The target is the Peptidase propeptide and YPEB domain-containing protein from unclassified Hyphomicrobiales.

Target sequence: MNMFPILALTAIGFVQPVAEPSMPKVEACLTAHEKREAIEERRAVQPLVALKAAGAGEKIRADLCKTEGGLVYLITTLGPNGHVSRVIVDAMSGQRMGAR

Starting nanobody, numbered sequentially along the chain: QVQLQESGGGLVQPGGSLRLSCAASGFTISSYDVGWVRQAPGEGREWVSAIFARDGRTYYADSVKGRFTIARDNVKNTLYLLMDSLKSDDTAVYYCARFTSYEDDDPTSNSYWGQGTQVTVSS

Co-folded model of the target and the binder:
Amino acid sequence: MNMFPILALTAIGFVQPVAEPSMPKVEACLTAHEKREAIEERRAVQPLVALKAAGAGEKIRADLCKTEGGLVYLITTLGPNGHVSRVIVDAMSGQRMGAR
Amino acid sequence: QVQLQESGGGLVQPGGSLRLSCAASGFTISSYDVGWVRQAPGEGREWVSAIFARDGRTYYADSVKGRFTIARDNVKNTLYLLMDSLKSDDTAVYYCARFTSYEDDDPTSNSYWGQGTQVTVSS
């Protein structure tokens, strides 16, 4: 049994947050015209793809926004008991990146 | 410090109207996403309406569409909820709320709520 890699992994693991997702910093959000253009130029998937990827809850708005890593959909959803969350979906892949 | 103070609740008959007010201090109301949440006795909190700072778009829960109108007065730094055609199901404590921004850690708390104003719709 190789104990050295396990010990190194556990020591390094203590510096990484376990429960916190890595969420991109959202910078500027596109206007309606810019959003349409990005979709037509295939820099973003159709909004319906992103809305489905955002999961359960009532989606009350979806913005296409810039980050250092590229375009993302920023989706505002309403959950139970007055909870509001913002879900980030990668605009190119349509894959959910996380929520806050 | 951020404060929200609701007023304008009361007892009304079904079909009646009320205007709720929310005086905001410590922030400029037009710069933030703001809205109204209600809580009926023994139930969880339900979003009623919101107005978004970025583009001024509004949200209404299906149960209130066509009957309620959200508005803001930037001179008075005040948010309103105009309620028409009130029903017994609208009986609740109504809270003014400022949304936690995306950059904040925990949007589930909705960091800033008022004390609430009671609306009772009864024949």
């Amino acid at each position: 049994m190789n104990m050295f890699p396990i010990l190194a992994l556990t020591a390094i693991g203590f510096v990484q947050p376990v429960a916190e997702p890595s969420m991109p910093k959202v910078e500027a959000c596109l206007t309606a015209h810019e959003k349409r253009e990005a979709i037509e130029e295939r820099r973003a998937v159709q909004p319906l793809v992103a809305l489905k990827a955002a999961g359960a809850g009532e989606k009350i708005r979806a913005d296409l926004c810039k980050t250092e890593g590229g375009l993302v959909y920023l989706i505002t959803t309403l959950g139970p008991n007055g909870h509001v969350s913002r879900v980030i979906v990668d605009a190119m892949s349509g894959q959910r990146m996380g929520a806050r | 410090q951020v404060q929200l103070q609701e007023s304008g609740g009361g007892l009304v008959q079904p079909g009646g109207s009320l205007r709720l007010s929310c005086a905001a201090s410590g922030f400029t109301i037009s710069s933030y996403d703001v809205g109204w949440v209600r809580q009926a006795p023994g139930e969880g909190r339900e979003w009623v309406s919101a107005i978004f700072a970025r583009d001024g778009r509004t949200y209404y829960a299906d149960s209130v569409k066509g009957r309620f109108t959200i508005a803001r007065d930037n001179v008075k730094n005040t948010l309103y909820l105009l309620m028409d055609s009130l029903k017994s199901d609208d009986t609740a404590v109504y809270y003014c709320a400022r949304f936690t921004s995306y950059e904040d850690d925990d949007p589930t708390s909705n960091s800033y709520w008022g004390q609430g104003t009671q609306v009772t719709v009864s024949s």

All structures and binding outcomes here are computed predictions, with no affinity measurements behind them.

## Variant 1: Y102S, D104S, T108D

These swaps fall in the binder's CDR3 loop. Y102 lies against target M23, V26, L74, R86 and I88 and hydrogen-bonds to the P24 backbone, while D104 grazes target R100 and T108 has no steady partner. Predicted affinity is lower than for the start, which remains the working design. No reliable binding pose emerges. Losing the tyrosine ring is a likely cause, though the swaps are not separated.

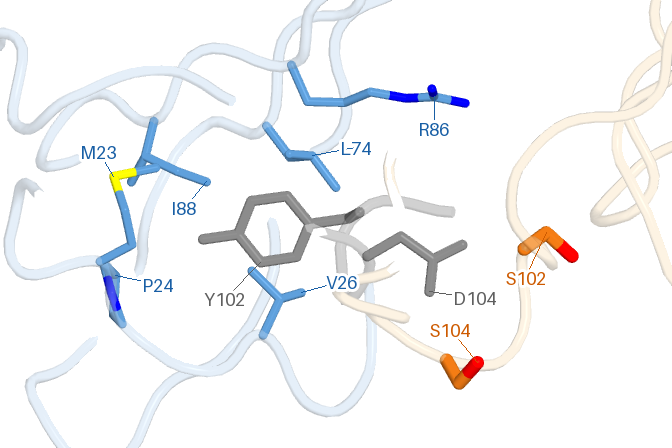
Y102S and D104S overlaid on the earlier pose near target M23, V26 and R86, with old side chains gray, new ones orange and target residues blue. In every panel, a dashed line is a polar contact in that particular model; some don't hold up in repeat predictions, and the text doesn't count them.

## Variant 2: E103W

Binder E103, in CDR3, only brushes target V26. Tryptophan here is predicted to destabilize the complex. The variant cannot be placed with confidence, perhaps because so bulky a ring disturbs the loop beside Y102.

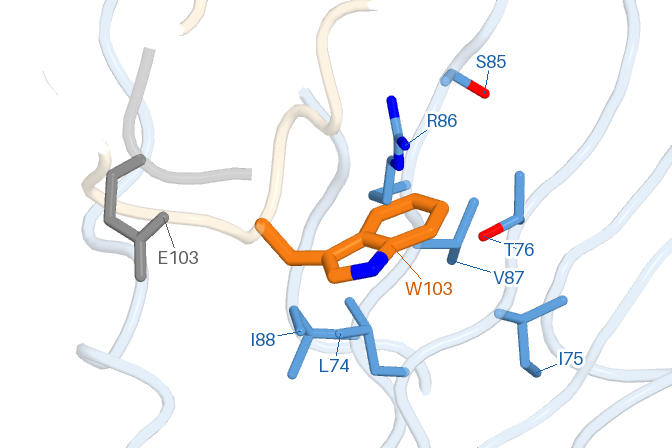
E103W overlaid on the earlier pose, with target L74, T76 and R86.

## Variant 3: F52I, Y102D

In CDR2, F52 rests on target I60 and R61, while CDR3 Y102 covers the largely nonpolar patch around target L74. Replacing both rings lowers predicted affinity and leaves the pose uncertain. Burying aspartate in that patch would probably be costly, but either swap could contribute.

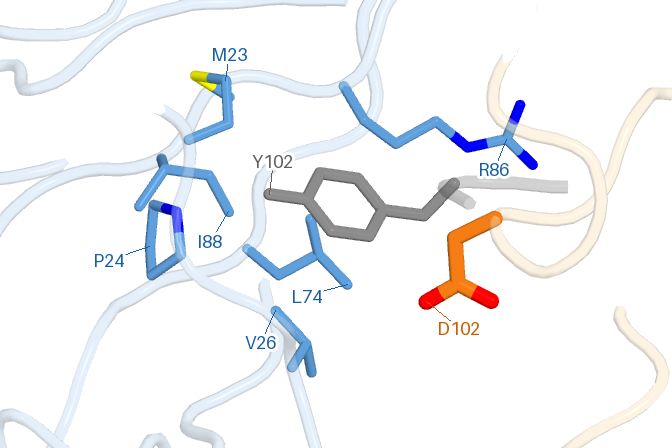
Y102D overlaid on the earlier pose, with target V26, L74 and I88.

## Variant 4: R54K, R57S, Y102L

CDR2 R54 touches target C29 and forms a salt bridge with D63. Both it and binder R57 lie near the like-charged target R61, and Y102 occupies its usual patch. Predicted affinity is lower. With no dependable pose, any charge relief from S57 cannot be separated from loss of the tyrosine.

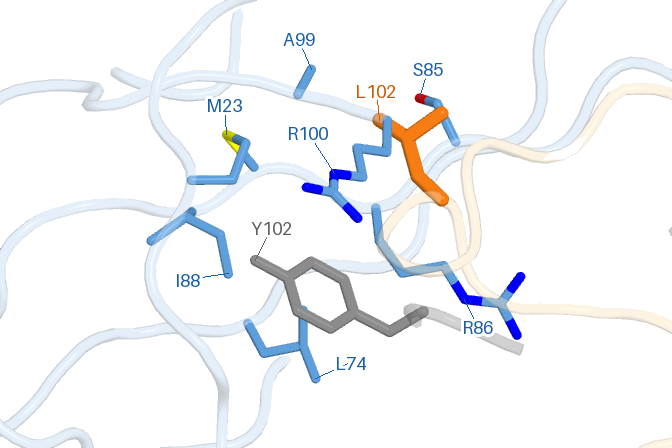
Y102L overlaid on the earlier pose, with target M23, L74 and R86.

## Variant 5: T100R

CDR3 T100 uses its backbone to hydrogen-bond to target R86. With arginine, predicted affinity is much higher, and this becomes the working design.

Binder R100 keeps that bond, lies against the target's own R100 and hydrogen-bonds to its backbone. Binder F99 also gains contact with target I60 and T76. The longer side chain probably reaches a partner that threonine cannot, helping to seat the loop. Despite their like charges, arginines can pack together through their flat guanidinium groups and aliphatic stems.

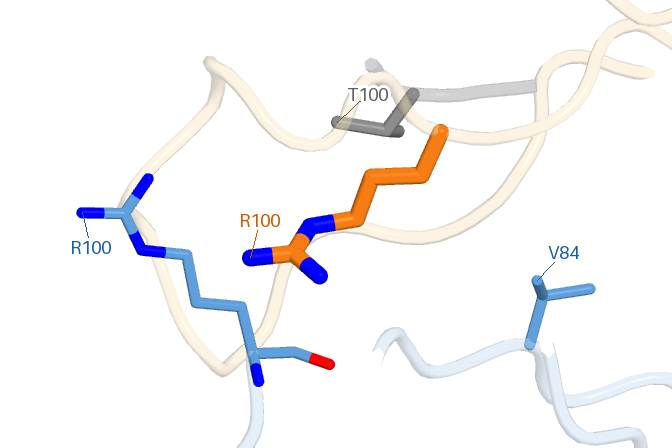
T100R with target V84 and R100.

## Variant 6: D104W

CDR3 D104 makes only glancing contact with target R100. The swap is predicted to destabilize the complex severely, and no convincing pose is found. So slight a contact does not explain the loss, although added bulk might distort the loop.

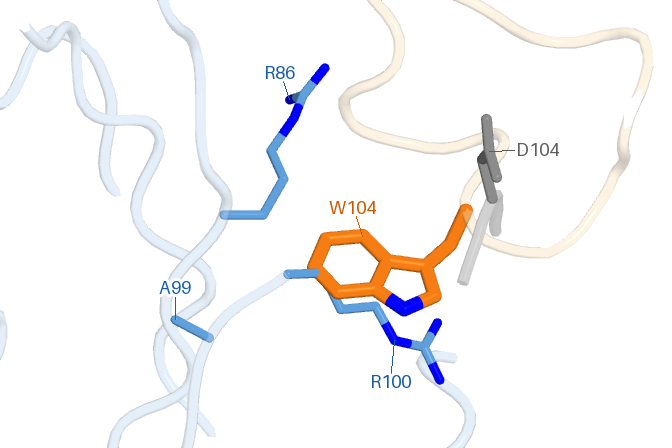
D104W overlaid on the earlier pose, with target R86, A99 and R100.

## Variant 7: Y59F, R100L, S111L

CDR2 Y59 hydrogen-bonds to target E58 and lies against E58, I60 and L78. In CDR3, R100 bonds to target R86 and R100, and S111 skims target V84. Predicted affinity is far lower, with the binding geometry unresolved. The first two swaps both remove hydrogen-bonding groups, a plausible cost that cannot be assigned to either alone.

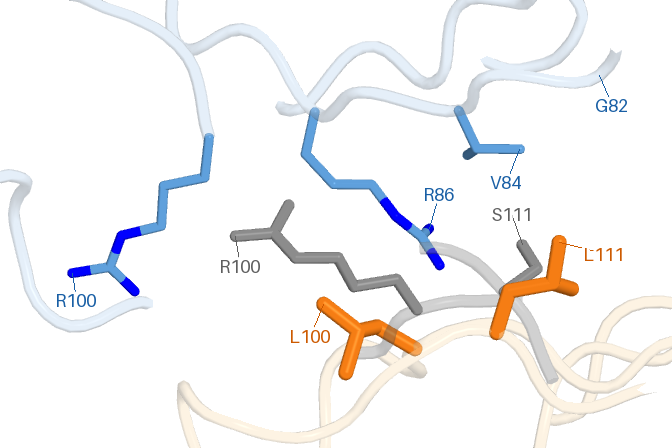
R100L and S111L overlaid on the earlier pose, with target V84, R86 and R100.

## Variant 8: Y102I

In the working design, Y102 keeps its original partners and also meets target R100, through packing and a backbone hydrogen bond. Isoleucine lowers predicted affinity.

I102 retains that bond and touches target L74 and R86, but loses the P24 bond and the packing with M23, V26, I88 and R100. Framework W47 also loses contact with target V84. A short, branched side chain apparently cannot span this patch, even though it is hydrophobic.

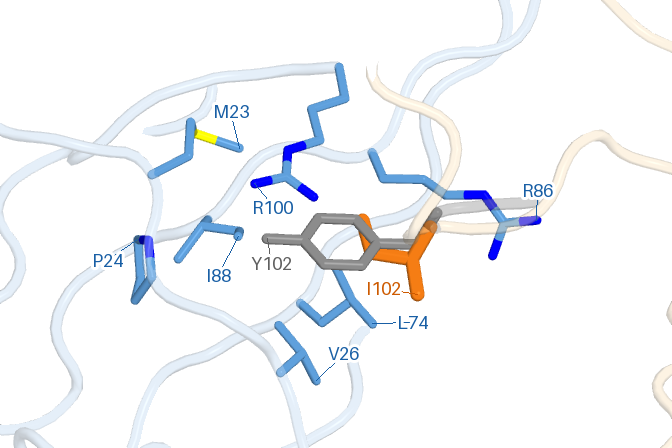
Y102I with target M23, P24, L74 and R86.

## Variant 9: D55N, D104R, D105N

CDR2 D55 forms a salt bridge with target R61, while CDR3 D104 and D105 sit at the edge of target R100. Together the swaps are predicted to destabilize the complex greatly. No trustworthy pose results. Removing three acids and adding a base near target arginines is probably electrostatically unfavorable.

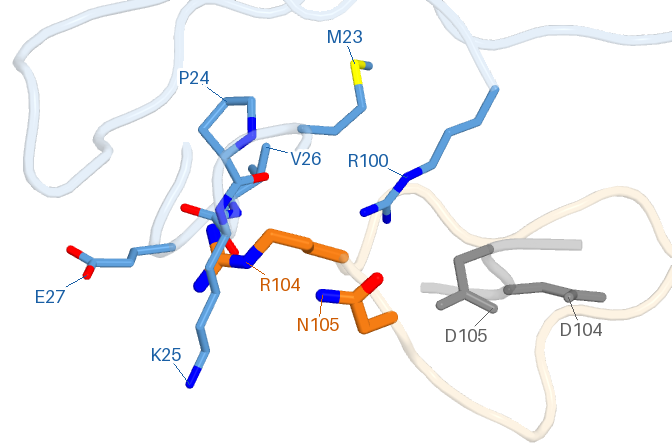
D104R and D105N overlaid on the earlier pose, with target K25, E27 and R100.

## Variant 10: R54D, F99M, D104S

Binder R54 touches target C29 and pairs with D63, but lies close to R61. In CDR3, F99 covers target I60, T76 and V84, and D104 grazes target R100. Predicted affinity is higher, so all three swaps join the working design.

D54 now forms a salt bridge with target R61, at the price of lying near the like-charged D63. M99 keeps only the V84 contact, and S104 has no steady partner. Pairing with R61 may outweigh the lost packing, but no swap is tested alone.

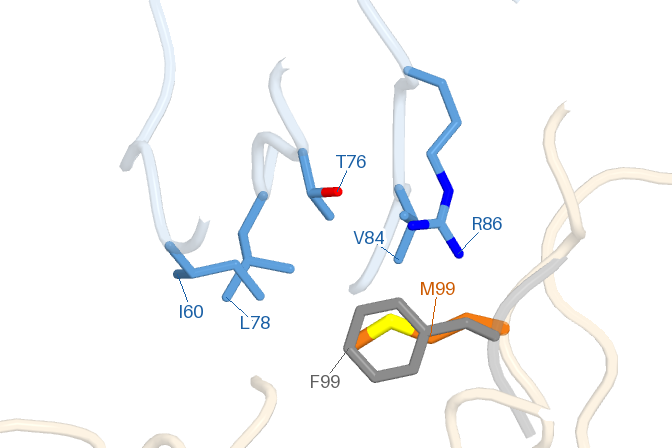
F99M with target I60, T76 and V84.

## Variant 11: Y102L

Binder Y102 spans the patch from target M23 to R100 and bonds to the P24 backbone. With leucine as the only change, predicted affinity is much lower.

L102 still touches target V26, L74, R86 and R100, but loses M23, I88 and the hydrogen bonds. A new bond from binder R100 to the target V84 backbone does not compensate. As with isoleucine, the likely deficit is tyrosine's combination of reach, flat surface and polar tip.

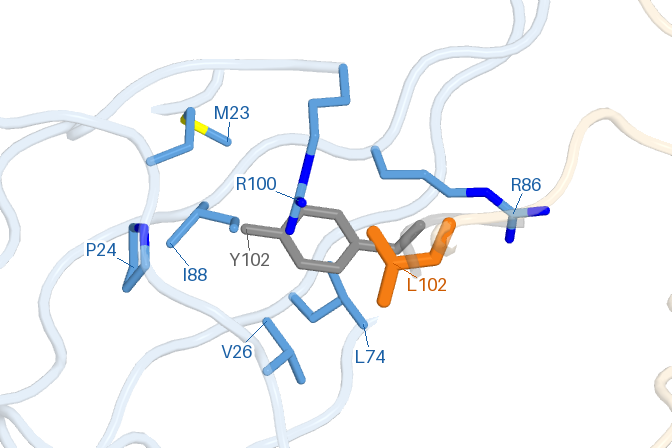
Y102L with target P24, V26, L74 and I88.

## Variant 12: N110R

In the working design, CDR3 N110 makes only marginal contact with target H83. Predicted affinity is essentially unchanged, and the swap is not kept. R110 finds no steady partner, while binder D54 loses both its bridge to target R61 and its unfavorable proximity to D63. Those changes may offset each other.

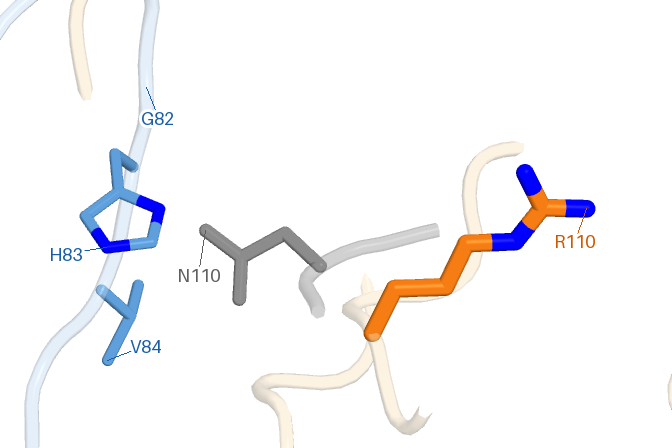
N110R with target G82, H83 and V84.

## Variant 13: S101A, Y102H, E103D

Binder Y102 fills its patch, flanked by S101, which brushes target R86, and E103, which now rests on target V26 and bonds to its backbone. The variant is predicted to destabilize the complex strongly. H102 touches only target R86, and neither neighbor holds a steady contact. The smaller side chains seem collectively to fall short of the surface.

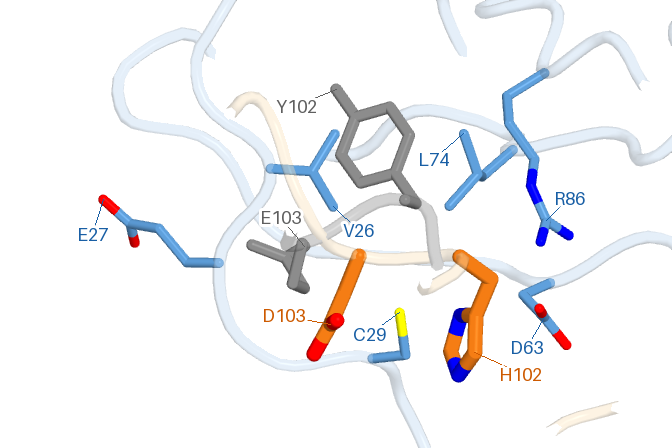
Y102H and E103D with target V26, L74 and R86, the old binder overlaid on the new pose.

## Variant 14: D54K, Y102L

Binder D54 bridges to target R61 near D63, and Y102 sits on the patch around target L74. Predicted affinity is far lower, and the pose is undetermined. Y102L alone is already very costly in variant 11, so any added repulsion between the lysine and target R61 remains conjecture.

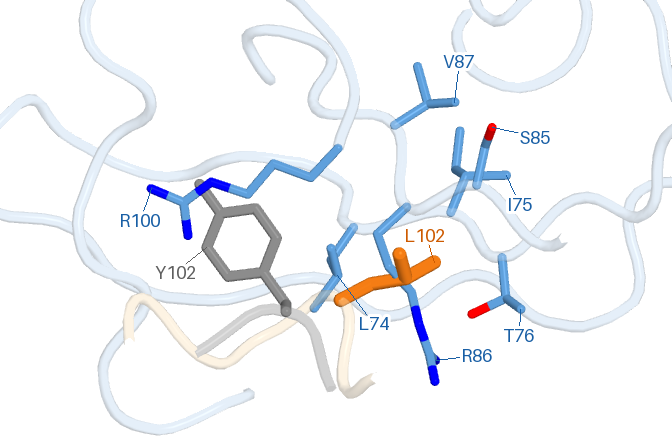
Y102L overlaid on the earlier pose, with target L74, T76 and R86.

## Variant 15: D54W, R100W, N110W

Binder D54 pairs with target R61, binder R100 bonds through its backbone to target R86, and N110 grazes target H83. Three tryptophans make predicted affinity much lower. No clear binding arrangement appears, and crowding and the loss of polar groups are both possible causes.

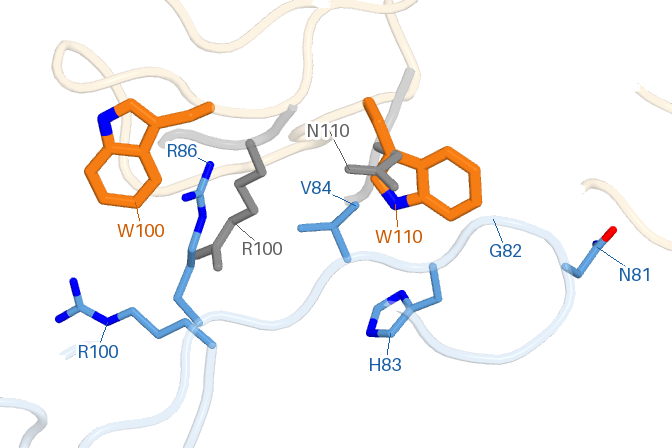
R100W and N110W overlaid on the earlier pose, with target H83, V84 and R86.

## Variant 16: M99W

CDR3 M99 lies against target V84. Tryptophan is predicted to destabilize the complex sharply, leaving no credible pose. Since both phenylalanine and methionine fit here, the larger indole ring probably exceeds the available space.

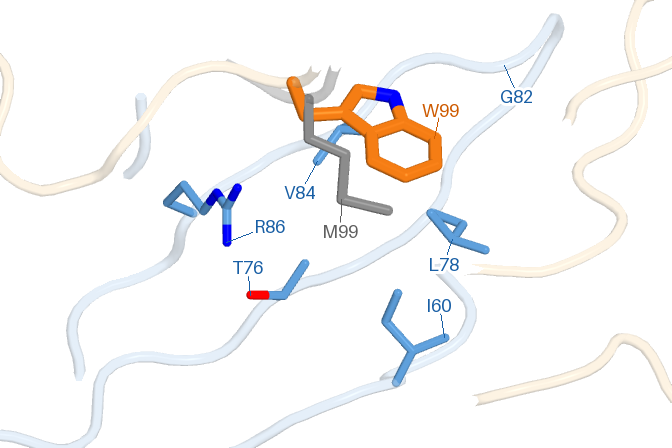
M99W overlaid on the earlier pose, with target I60, T76 and V84.

## Variant 17: D54G, Y112R

Binder D54 is attracted to target R61 but lies near the acidic D63, while Y112, in CDR3, has no steady target contact. The pair of swaps is predicted to stabilize the complex, and both enter the working design.

Neither new residue makes a lasting contact, so the contacts do not explain the gain. Glycine might relieve charge conflict or loop strain, or R112 might act indirectly.

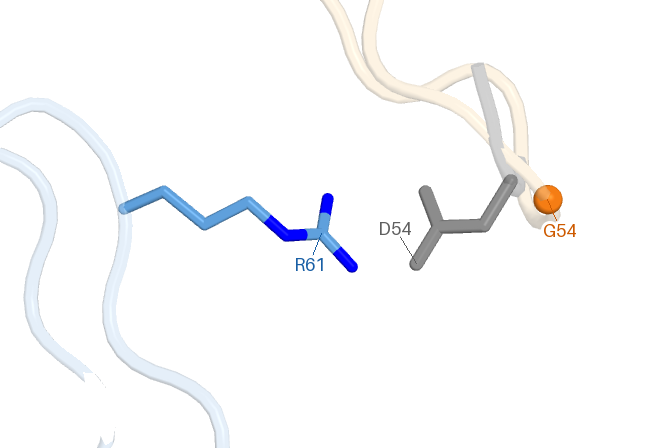
D54G with target R61.

## Variant 18: Y59R, Y102F

Binder Y59 bonds to target E58 and covers I60 and L78, while Y102 bonds to the target P24 backbone from within its patch. Predicted affinity is far lower, and the variant has no well-defined pose. Phenylalanine keeps the ring but lacks the hydroxyl, and arginine puts charge on a partly nonpolar surface. Either could be responsible.

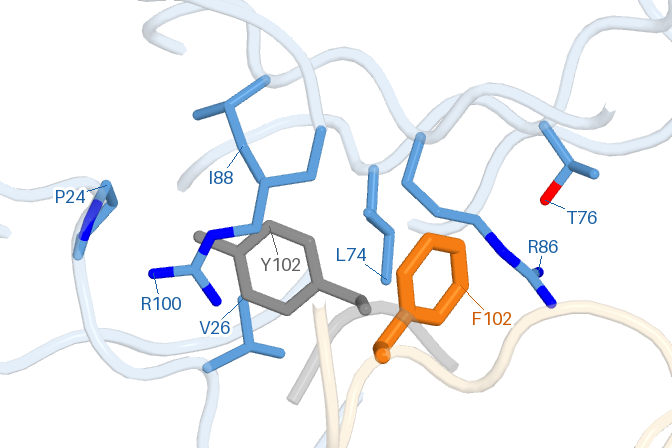
Y102F overlaid on the earlier pose, with target P24, L74 and R86.

## The final design

Variant 17 is the best overall, with much higher predicted affinity than the start and a confidently modelled interface. Relative to the start, it carries R54G, F99M, T100R, D104S and Y112R.

Final sequence: QVQLQESGGGLVQPGGSLRLSCAASGFTISSYDVGWVRQAPGEGREWVSAIFAGDGRTYYADSVKGRFTIARDNVKNTLYLLMDSLKSDDTAVYYCARMRSYESDDPTSNSRWGQGTQVTVSS

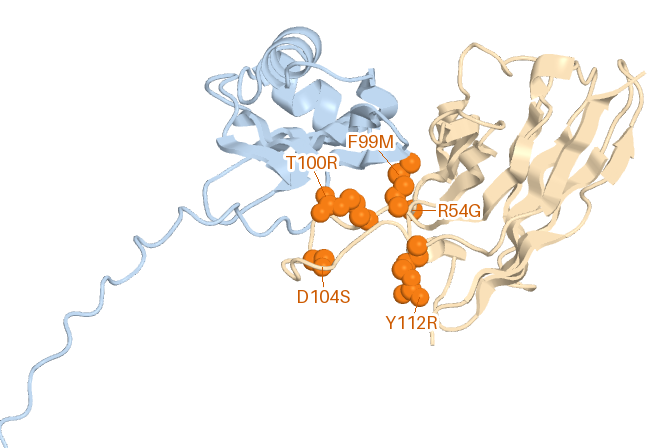
The whole final complex, with the target pale blue, the binder pale orange and side chains that differ from the start as orange spheres.

## What the target wants

The predictions favor two anchors in CDR3. Tyrosine at 102 spreads across target M23, V26, L74, R86, I88 and R100 and bonds to the P24 backbone. Arginine at 100, the only gain traced to a single swap, reaches target V84 and the backbone of target R100. Beside them, the favored design has a moderately sized nonpolar residue at 99 and a glutamate at 103 that reaches the target V26 backbone.

Aromatic and acidic binder residues carry most of the remaining modelled interface, though none of these is tested alone. W47 covers target L78, G82 and V84, F52 meets I60 and R61, and Y59 meets E58, I60 and L78. Binder D33 and D55 pair with target R86 and R61, respectively. Position 54 appears to need no salt bridge, and 104 can be small and neutral.

The predictions disfavor aliphatic replacements for Y102 and tryptophan at 99, 103 or 104. On the weaker evidence of combined swaps, they also argue against replacing Y59 or stripping several acids from near the target's arginines.